Designing a minibinder for a Burkholderia DUF2218 protein

The target is a DUF2218 domain-containing protein from Burkholderia.

Target sequence: MTARPAMPGARPATFVSTAEVSVPQADRVLFKLCKHYAIKVPVVFDEHRATVDFPYGVCRMLRTDDVLQLRCEADSSEQLEQVQYVMDEHLGLMSRNRALVVAWERGA

Starting binder sequence: NLIATIKLLMDIEREIRKKARRYSELSVELDKALKSGGSSFADINDILDEMQDAVNEIQMLIKTFRETIEKAQQ

The predicted pose of the binder on its target:
């Protein structure tokens, strides 16, 4: 388990995007995503939330019974888009809904 | 380095095998449910959903495997 560095004086994430996705069995989806990502990257998770430390950015997830809230953070727009791309593909697969569309909203 | 890459590839392959084994187990469960005559369509759909999960997870793992190879070739 690797803690995300929150060093004193650390710069804030420059690029942020968020999404809220309706997914049946969000607990199952969150768990399966976390187990998959943990093969290659640091993941910290419990039954309701997760933080995934990709080499190019971070994805934070929080779920209810049927909603998955996502927050992606990266140091550049290109890296942010990479995190979004990975999540787009994997959410469709793990939710058993290939027509799933994630509506990402850029933050400031 | 190459040694770390091979270890990662082996871990991914191990996960693929685990999901393939799960799929085979579910296929047996499906056969039993169909032959029993007492299984509801809801029960059968649950088995099919788990089989679909295994297929989708294998798809993600294969993609991860290929990406790992491509990165190592750079």
């Amino acid at each position: 388990m690797t803690a995300r560095p929150a060093m004193p004086g650390a710069r804030p994430a420059t690029f942020v995007s968020t999404a809220e996705v309706s997914v049946p069995q969000a607990d199952r989806v969150l768990f399966k995503l976390c187990k998959h990502y943990a093969i290659k990257v640091p993941v910290v998770f419990d039954e309701h939330r997760a933080t995934v430390d990709f080499p190019y950015g971070v994805c934070r997830m929080l779920r209810t019974d049927d909603v998955l809230q996502l927050r992606c953070e990266a140091d550049s727009s290109e890296q942010l888009e990479q995190v979004q791309y990975v999540m787009d593909e994997h959410l469709g697969l793990m939710s058993r809904n290939r027509a799933l569309v994630v509506a990402w909203e850029r933050g400031a | 380095n190459l040694i770390a890459t091979i270890k990662l590839l082996m871990d991914i392959e191990r996960e693929i095998r685990k999901k393939a084994r799960r799929y085979s187990e579910l296929s047996v469960e499906l056969d039993k449910a169909l032959k029993s005559g007492g299984s509801s369509f809801a029960d059968i759909n649950d088995i099919l959903d788990e089989m679909q999960d295994a297929v989708n997870e294998i798809q993600m793992l294969i993609k991860t495997f290929r990406e790992t190879i491509e990165k190592a070739q750079q």

Every effect on binding described here, like every structure, is predicted by computation and has not been measured.

1. What happens when the starting binder has aspartate 53 changed to glutamate and glutamate 57 to aspartate? Computed binding goes down sharply, and the starting design remains the current lead. On the binder's second helix, Asp53 forms salt bridges with target Arg28 and Arg96, while Glu57 pairs with target Lys32. The swapped version cannot be placed reliably on the target. Both charges are preserved, so side-chain length probably matters at one or both positions.

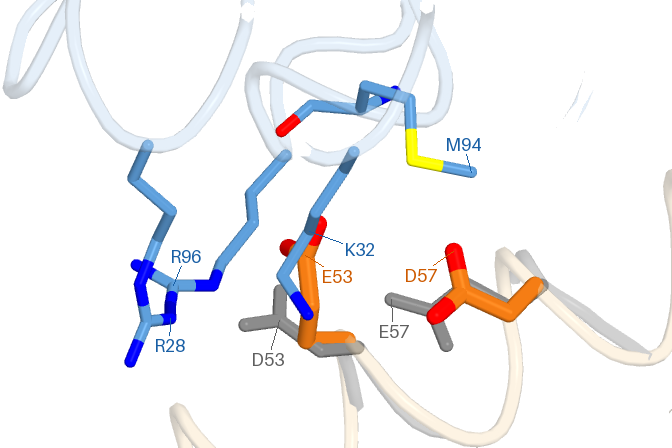
Aspartate 53 to glutamate and glutamate 57 to aspartate are overlaid on the earlier pose, with old side chains gray, new ones orange, and target Arg28, Lys32, Met94 and Arg96 blue. Here and below, any dashes link polar atoms that lie close in one sampled model; the text counts only contacts that most of the models share.

2. How does changing asparagine 56 to aspartate affect the binder? It is predicted to be very damaging. Asn56 rests against target Leu93 and hydrogen bonds to its backbone, whereas the aspartate design has no dependable bound arrangement. A likely reason is that the amide donates a hydrogen bond, which a charged carboxylate of nearly the same shape cannot do.

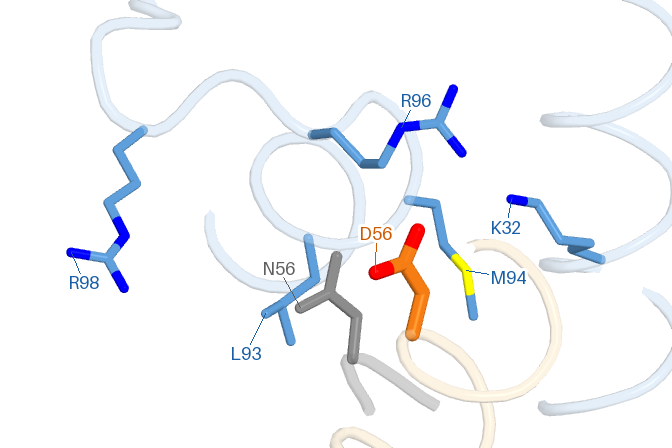
Asparagine 56 to aspartate is shown with target Lys32, Leu93, Met94, Arg96 and Arg98.

3. What comes of changing aspartate 49 to asparagine together with lysine 63 to glutamine? The predicted effect is positive, and this design becomes the current lead. Asn49 gives up a salt bridge to target Arg96 but keeps the packing and backbone hydrogen bond with it. Further along the second helix, Gln63 hydrogen bonds to target Glu89, replacing the lysine's salt bridge to that residue and its hydrogen bond to target Tyr85. Binder Thr64 also gains a hydrogen bond to target His36. Neither salt bridge appears essential, though the gain cannot be assigned to either change alone.

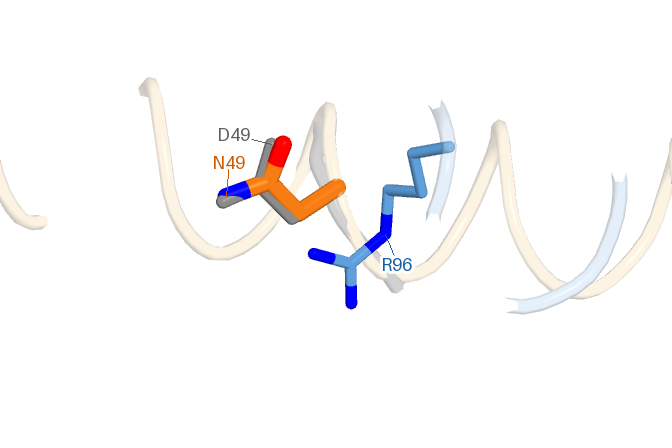
Aspartate 49 to asparagine is shown beside target Arg96.

4. How does the current lead fare with asparagine 56 changed to leucine and leucine 61 to lysine? The pair is expected to hurt badly, and no convincing complex emerges. Leucine cannot reproduce the side-chain hydrogen bond from Asn56 to the backbone of target Leu93, and lysine brings a charge to where Leu61 lies against target His36. Either change could be responsible.

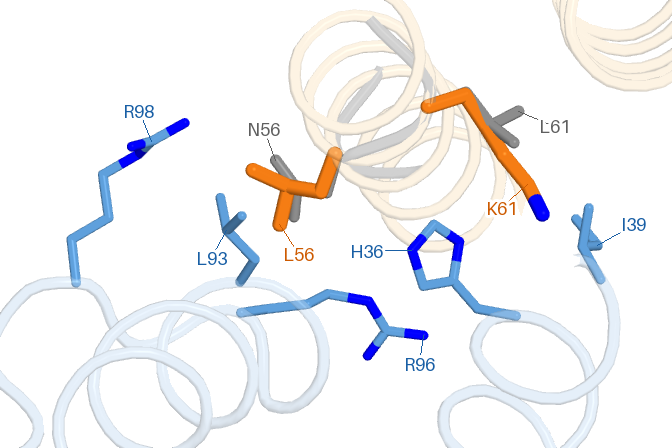
Asparagine 56 to leucine and leucine 61 to lysine are overlaid on the earlier pose near target His36, Ile39 and Leu93.

5. What does changing glutamate 57 to isoleucine do? The predicted effect is strongly negative. Binder Glu57 both pairs with target Lys32 and leans on target Met94. Isoleucine might suit the methionine but offers nothing to the lysine's charge, which may be why the binder's position becomes uncertain.

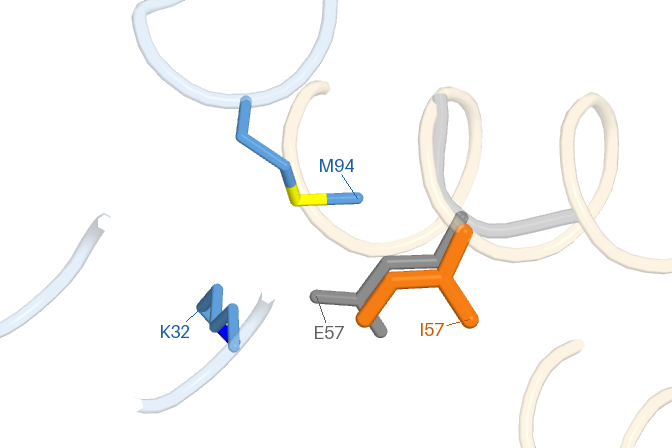
Glutamate 57 to isoleucine is set on the earlier pose with target Lys32 and Met94.

6. What if glutamine 52 goes to methionine and glutamate 57 to phenylalanine? Computed binding drops steeply. In the current lead, Gln52 lies against target Arg96 and Glu57 pairs with target Lys32, but the new design has no trustworthy placement. Losing the acid at 57 may be enough to explain this, as with isoleucine, so the methionine's own effect is unknown.

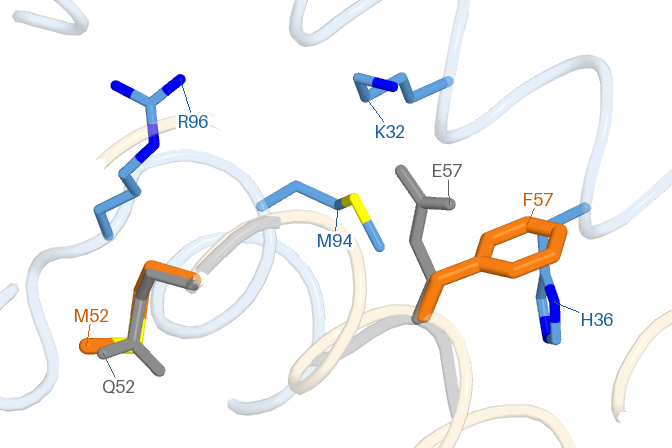
Glutamine 52 to methionine and glutamate 57 to phenylalanine appear on the earlier pose with target Lys32, His36, Met94 and Arg96.

7. What follows from changing leucine 8 to arginine and glutamine 63 to leucine? Together they are predicted to be highly damaging. Leu8, on the binder's first helix, sits against target Ile39 and Lys40, and Gln63 hydrogen bonds to target Glu89. The new complex is too uncertain to read, but arginine may repel Lys40, and a leucine side chain cannot hydrogen bond. The two effects cannot be separated here.

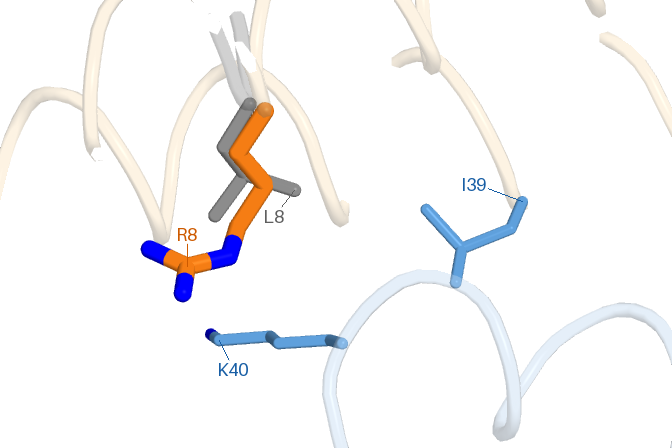
Leucine 8 to arginine is shown with target Ile39 and Lys40.

8. How does the binder respond to changing aspartate 53 to tyrosine? This is expected to hurt a great deal. Asp53 bridges target Arg28 and Arg96 and touches target Lys32, a positive cluster well suited to a small acid. Tyrosine is neutral and much larger, either of which could explain why the design finds no clear binding position.

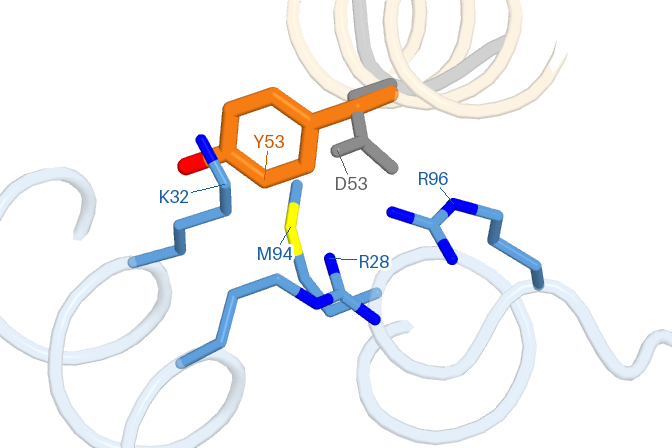
Aspartate 53 to tyrosine is overlaid on the earlier pose among target Arg28, Lys32, Met94 and Arg96.

9. And what about aspartate 53 to tryptophan? Computed binding again falls far below that of the current lead. An aromatic ring can in principle stack against arginine, but no reliable complex is predicted here. The bulky ring appears to be no substitute for the salt bridges to target Arg28 and Arg96.

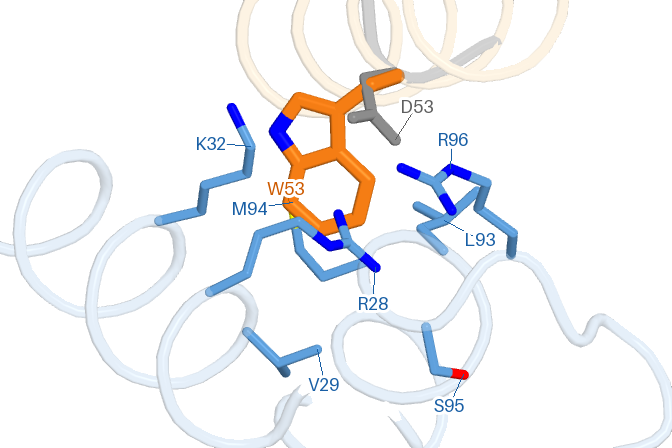
Aspartate 53 to tryptophan is set on the earlier pose, with target residues including Arg28, Lys32, Met94 and Arg96.

10. What is the effect of changing glutamine 59 to isoleucine? It is predicted to be advantageous, and Ile59 joins the current lead. Gln59, on the second helix, rests against target Leu93, while isoleucine only grazes that residue, so the contacts do not explain the gain.

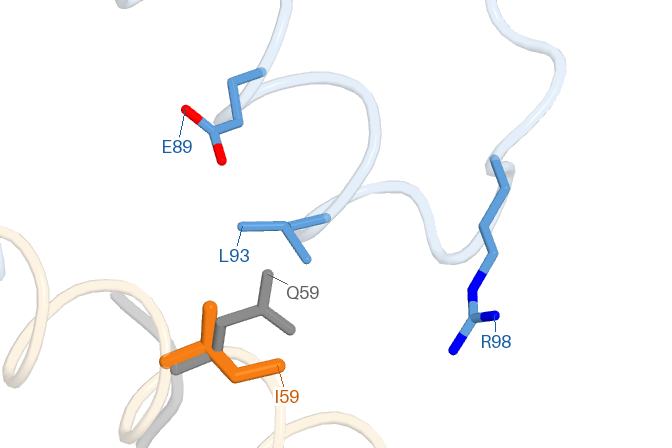
Glutamine 59 to isoleucine is shown with target Glu89, Leu93 and Arg98.

11. What happens on changing aspartate 43 to arginine? The change is predicted to be tolerated, with computed binding about level, and it is not carried forward. Neither side chain at this second-helix position keeps up a contact with the target, which probably explains why even reversing the charge matters so little.

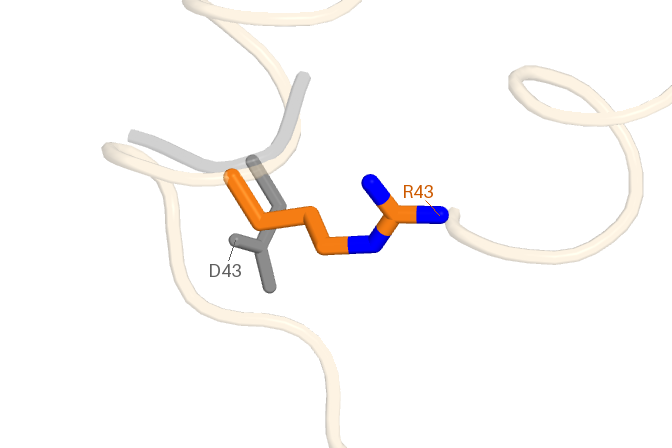
Aspartate 43 to arginine is shown with no target residue near enough to draw.

12. How does the design fare with lysine 71 changed to glutamate? Computed binding goes up substantially, making this the current lead. Lys71, near the end of the second helix, has no lasting partner on the target, whereas Glu71 forms a salt bridge with target Lys40. The new pairing is the likely source of the gain, perhaps aided by removing repulsion between the lysines.

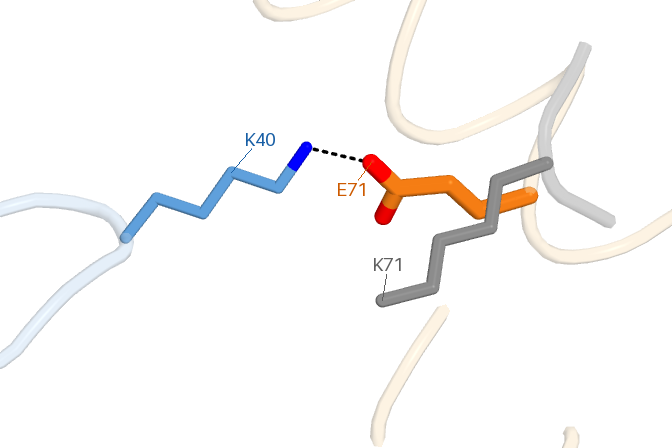
Lysine 71 to glutamate is shown beside target Lys40.

13. What does changing leucine 8 to glutamine bring? The predicted effect is negative, so leucine stays. Leu8 touches both Ile39 and Lys40 of the target, while Gln8 keeps only the contact with Lys40. Binder Thr64 also stops packing against that lysine. A polar amide seems a poorer match than leucine for the hydrocarbon surface of Ile39.

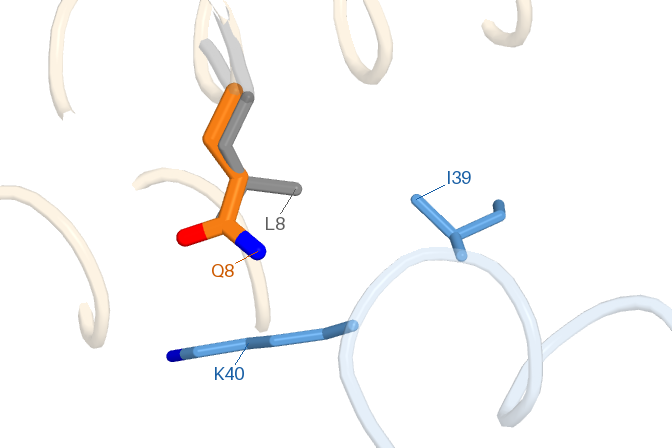
Leucine 8 to glutamine is shown with target Ile39 and Lys40.

14. What if aspartate 53 is changed to threonine? It is predicted to be severely damaging. The design has no well-defined bound position, and threonine cannot replace the salt bridges to target Arg28 and Arg96. Since this small residue fares badly just as tyrosine and tryptophan do, loss of charge is a more economical explanation than bulk alone.

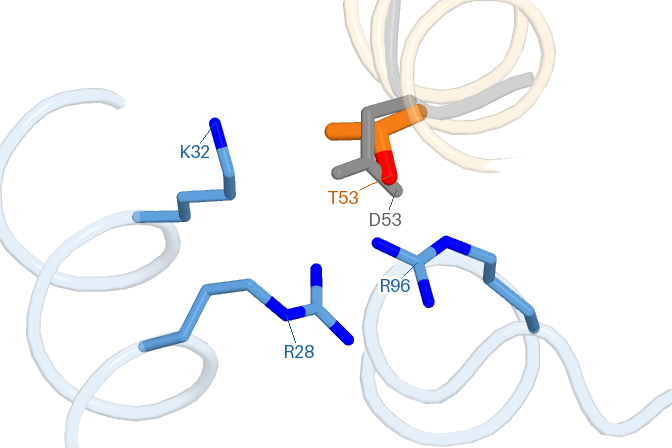
Aspartate 53 to threonine appears on the earlier pose with target Arg28, Lys32 and Arg96.

15. How does changing threonine 64 to aspartate turn out? Computed binding goes down by a wide margin. Binder Thr64 hydrogen bonds to target His36 and nestles against target Lys40, and with aspartate the complex is no longer predicted with confidence. A nearby lysine evidently does not guarantee that an acid will fit. Aspartate lacks threonine's hydroxyl and methyl groups, and its charge may be costly to shield from water.

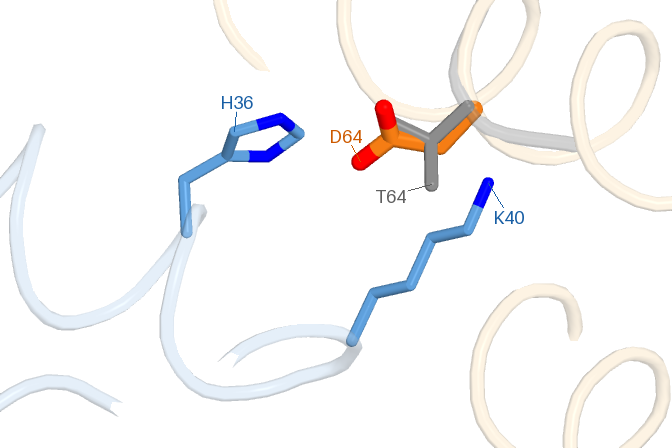
Threonine 64 to aspartate is overlaid on the earlier pose with target His36 and Lys40.

16. What results from changing glutamate 57 to asparagine? The change is expected to hurt greatly, and it leaves the binder without a credible placement. Asparagine is polar but shorter and uncharged, so polarity alone seems unable to replace the salt bridge to target Lys32 and the packing against target Met94.

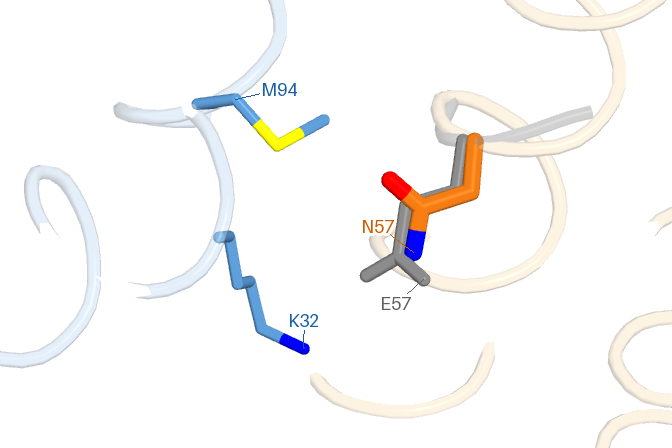
Glutamate 57 to asparagine is set on the earlier pose beside target Lys32 and Met94.

17. What about combining glutamate 57 to tyrosine with isoleucine 59 to phenylalanine? The predicted effect is heavily negative. Tyrosine removes the acid that pairs with target Lys32, and phenylalanine puts a large ring where Ile59 only brushes target Leu93. The new contacts cannot be read reliably. The other results at position 57 suggest that tyrosine could account for the loss, leaving the phenylalanine's role open.

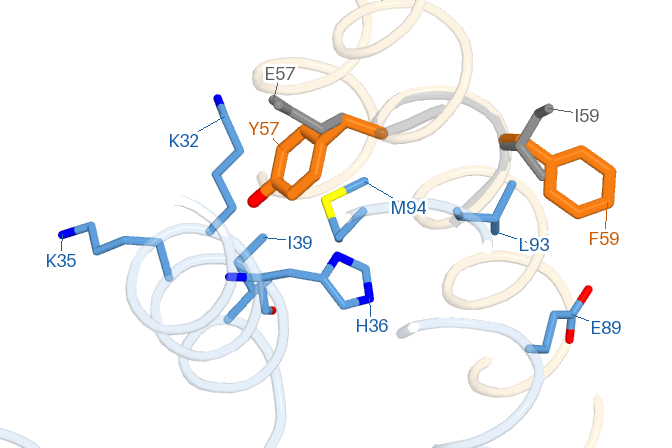
Glutamate 57 to tyrosine and isoleucine 59 to phenylalanine appear on the earlier pose, with target residues including Lys32, His36, Leu93 and Met94.

18. How does changing glutamate 57 to lysine affect the current lead? Computed binding falls sharply, and glutamate is retained. Lysine puts a positive charge where the acid pairs with target Lys32, and no dependable complex results. Repulsion may contribute, but neutral replacements also fare badly, so the common cause is probably the loss of glutamate's well-placed charge.

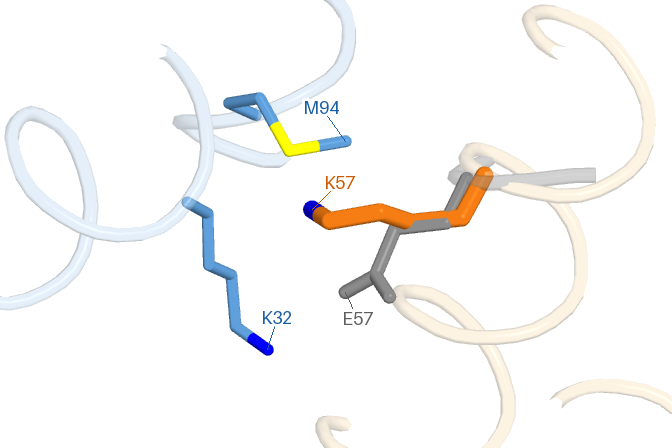
Glutamate 57 to lysine is overlaid on the earlier pose with target Lys32 and Met94.

The best design overall is design 12, whose predicted binding is far better than that of the start. It carries aspartate 49 to asparagine, glutamine 59 to isoleucine, lysine 63 to glutamine and lysine 71 to glutamate, and its interface is modelled with confidence.

Final binder sequence: NLIATIKLLMDIEREIRKKARRYSELSVELDKALKSGGSSFADINDILNEMQDAVNEIIMLIQTFRETIEEAQQ

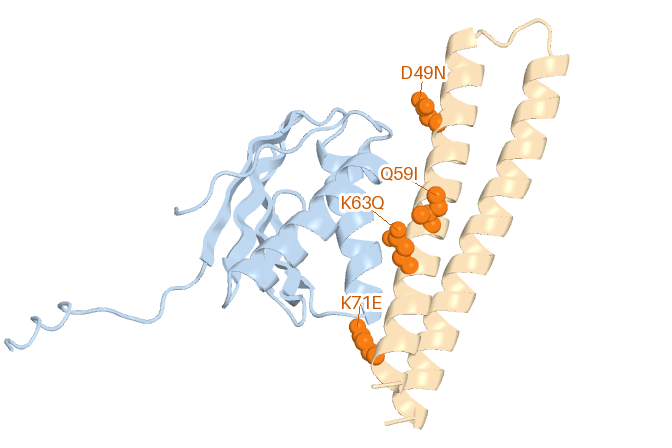
The whole final complex is shown with the target pale blue, the binder pale orange and the side chains that differ from the start as orange spheres.

The predictions favor a binder whose second helix presents acids to the target's basic residues: Asp53 to target Arg28 and Arg96, Glu57 to target Lys32, and Glu71 to target Lys40. Nonpolar packing accompanies these pairs. Binder Met60, which is never varied, lies against target His36, His90, Leu93 and Met94, binder Leu61 meets target His36, and binder Leu8 reaches target Ile39 and Lys40 from the first helix. Isoleucine is favored over glutamine at binder position 59, for no evident structural reason.

Neutral polar side chains are favored elsewhere, with binder Asn56 bonding to the backbone of target Leu93 and binder Thr64 to target His36. Binder Asn49 and Gln63 are supported as a pair, the first meeting target Arg96 and the second target Glu89 and His90 in the final model. The predictions argue against removing or swapping the acids at binder positions 53 and 57, placing aspartate at 56 or 64, and trading Leu8 for a polar residue.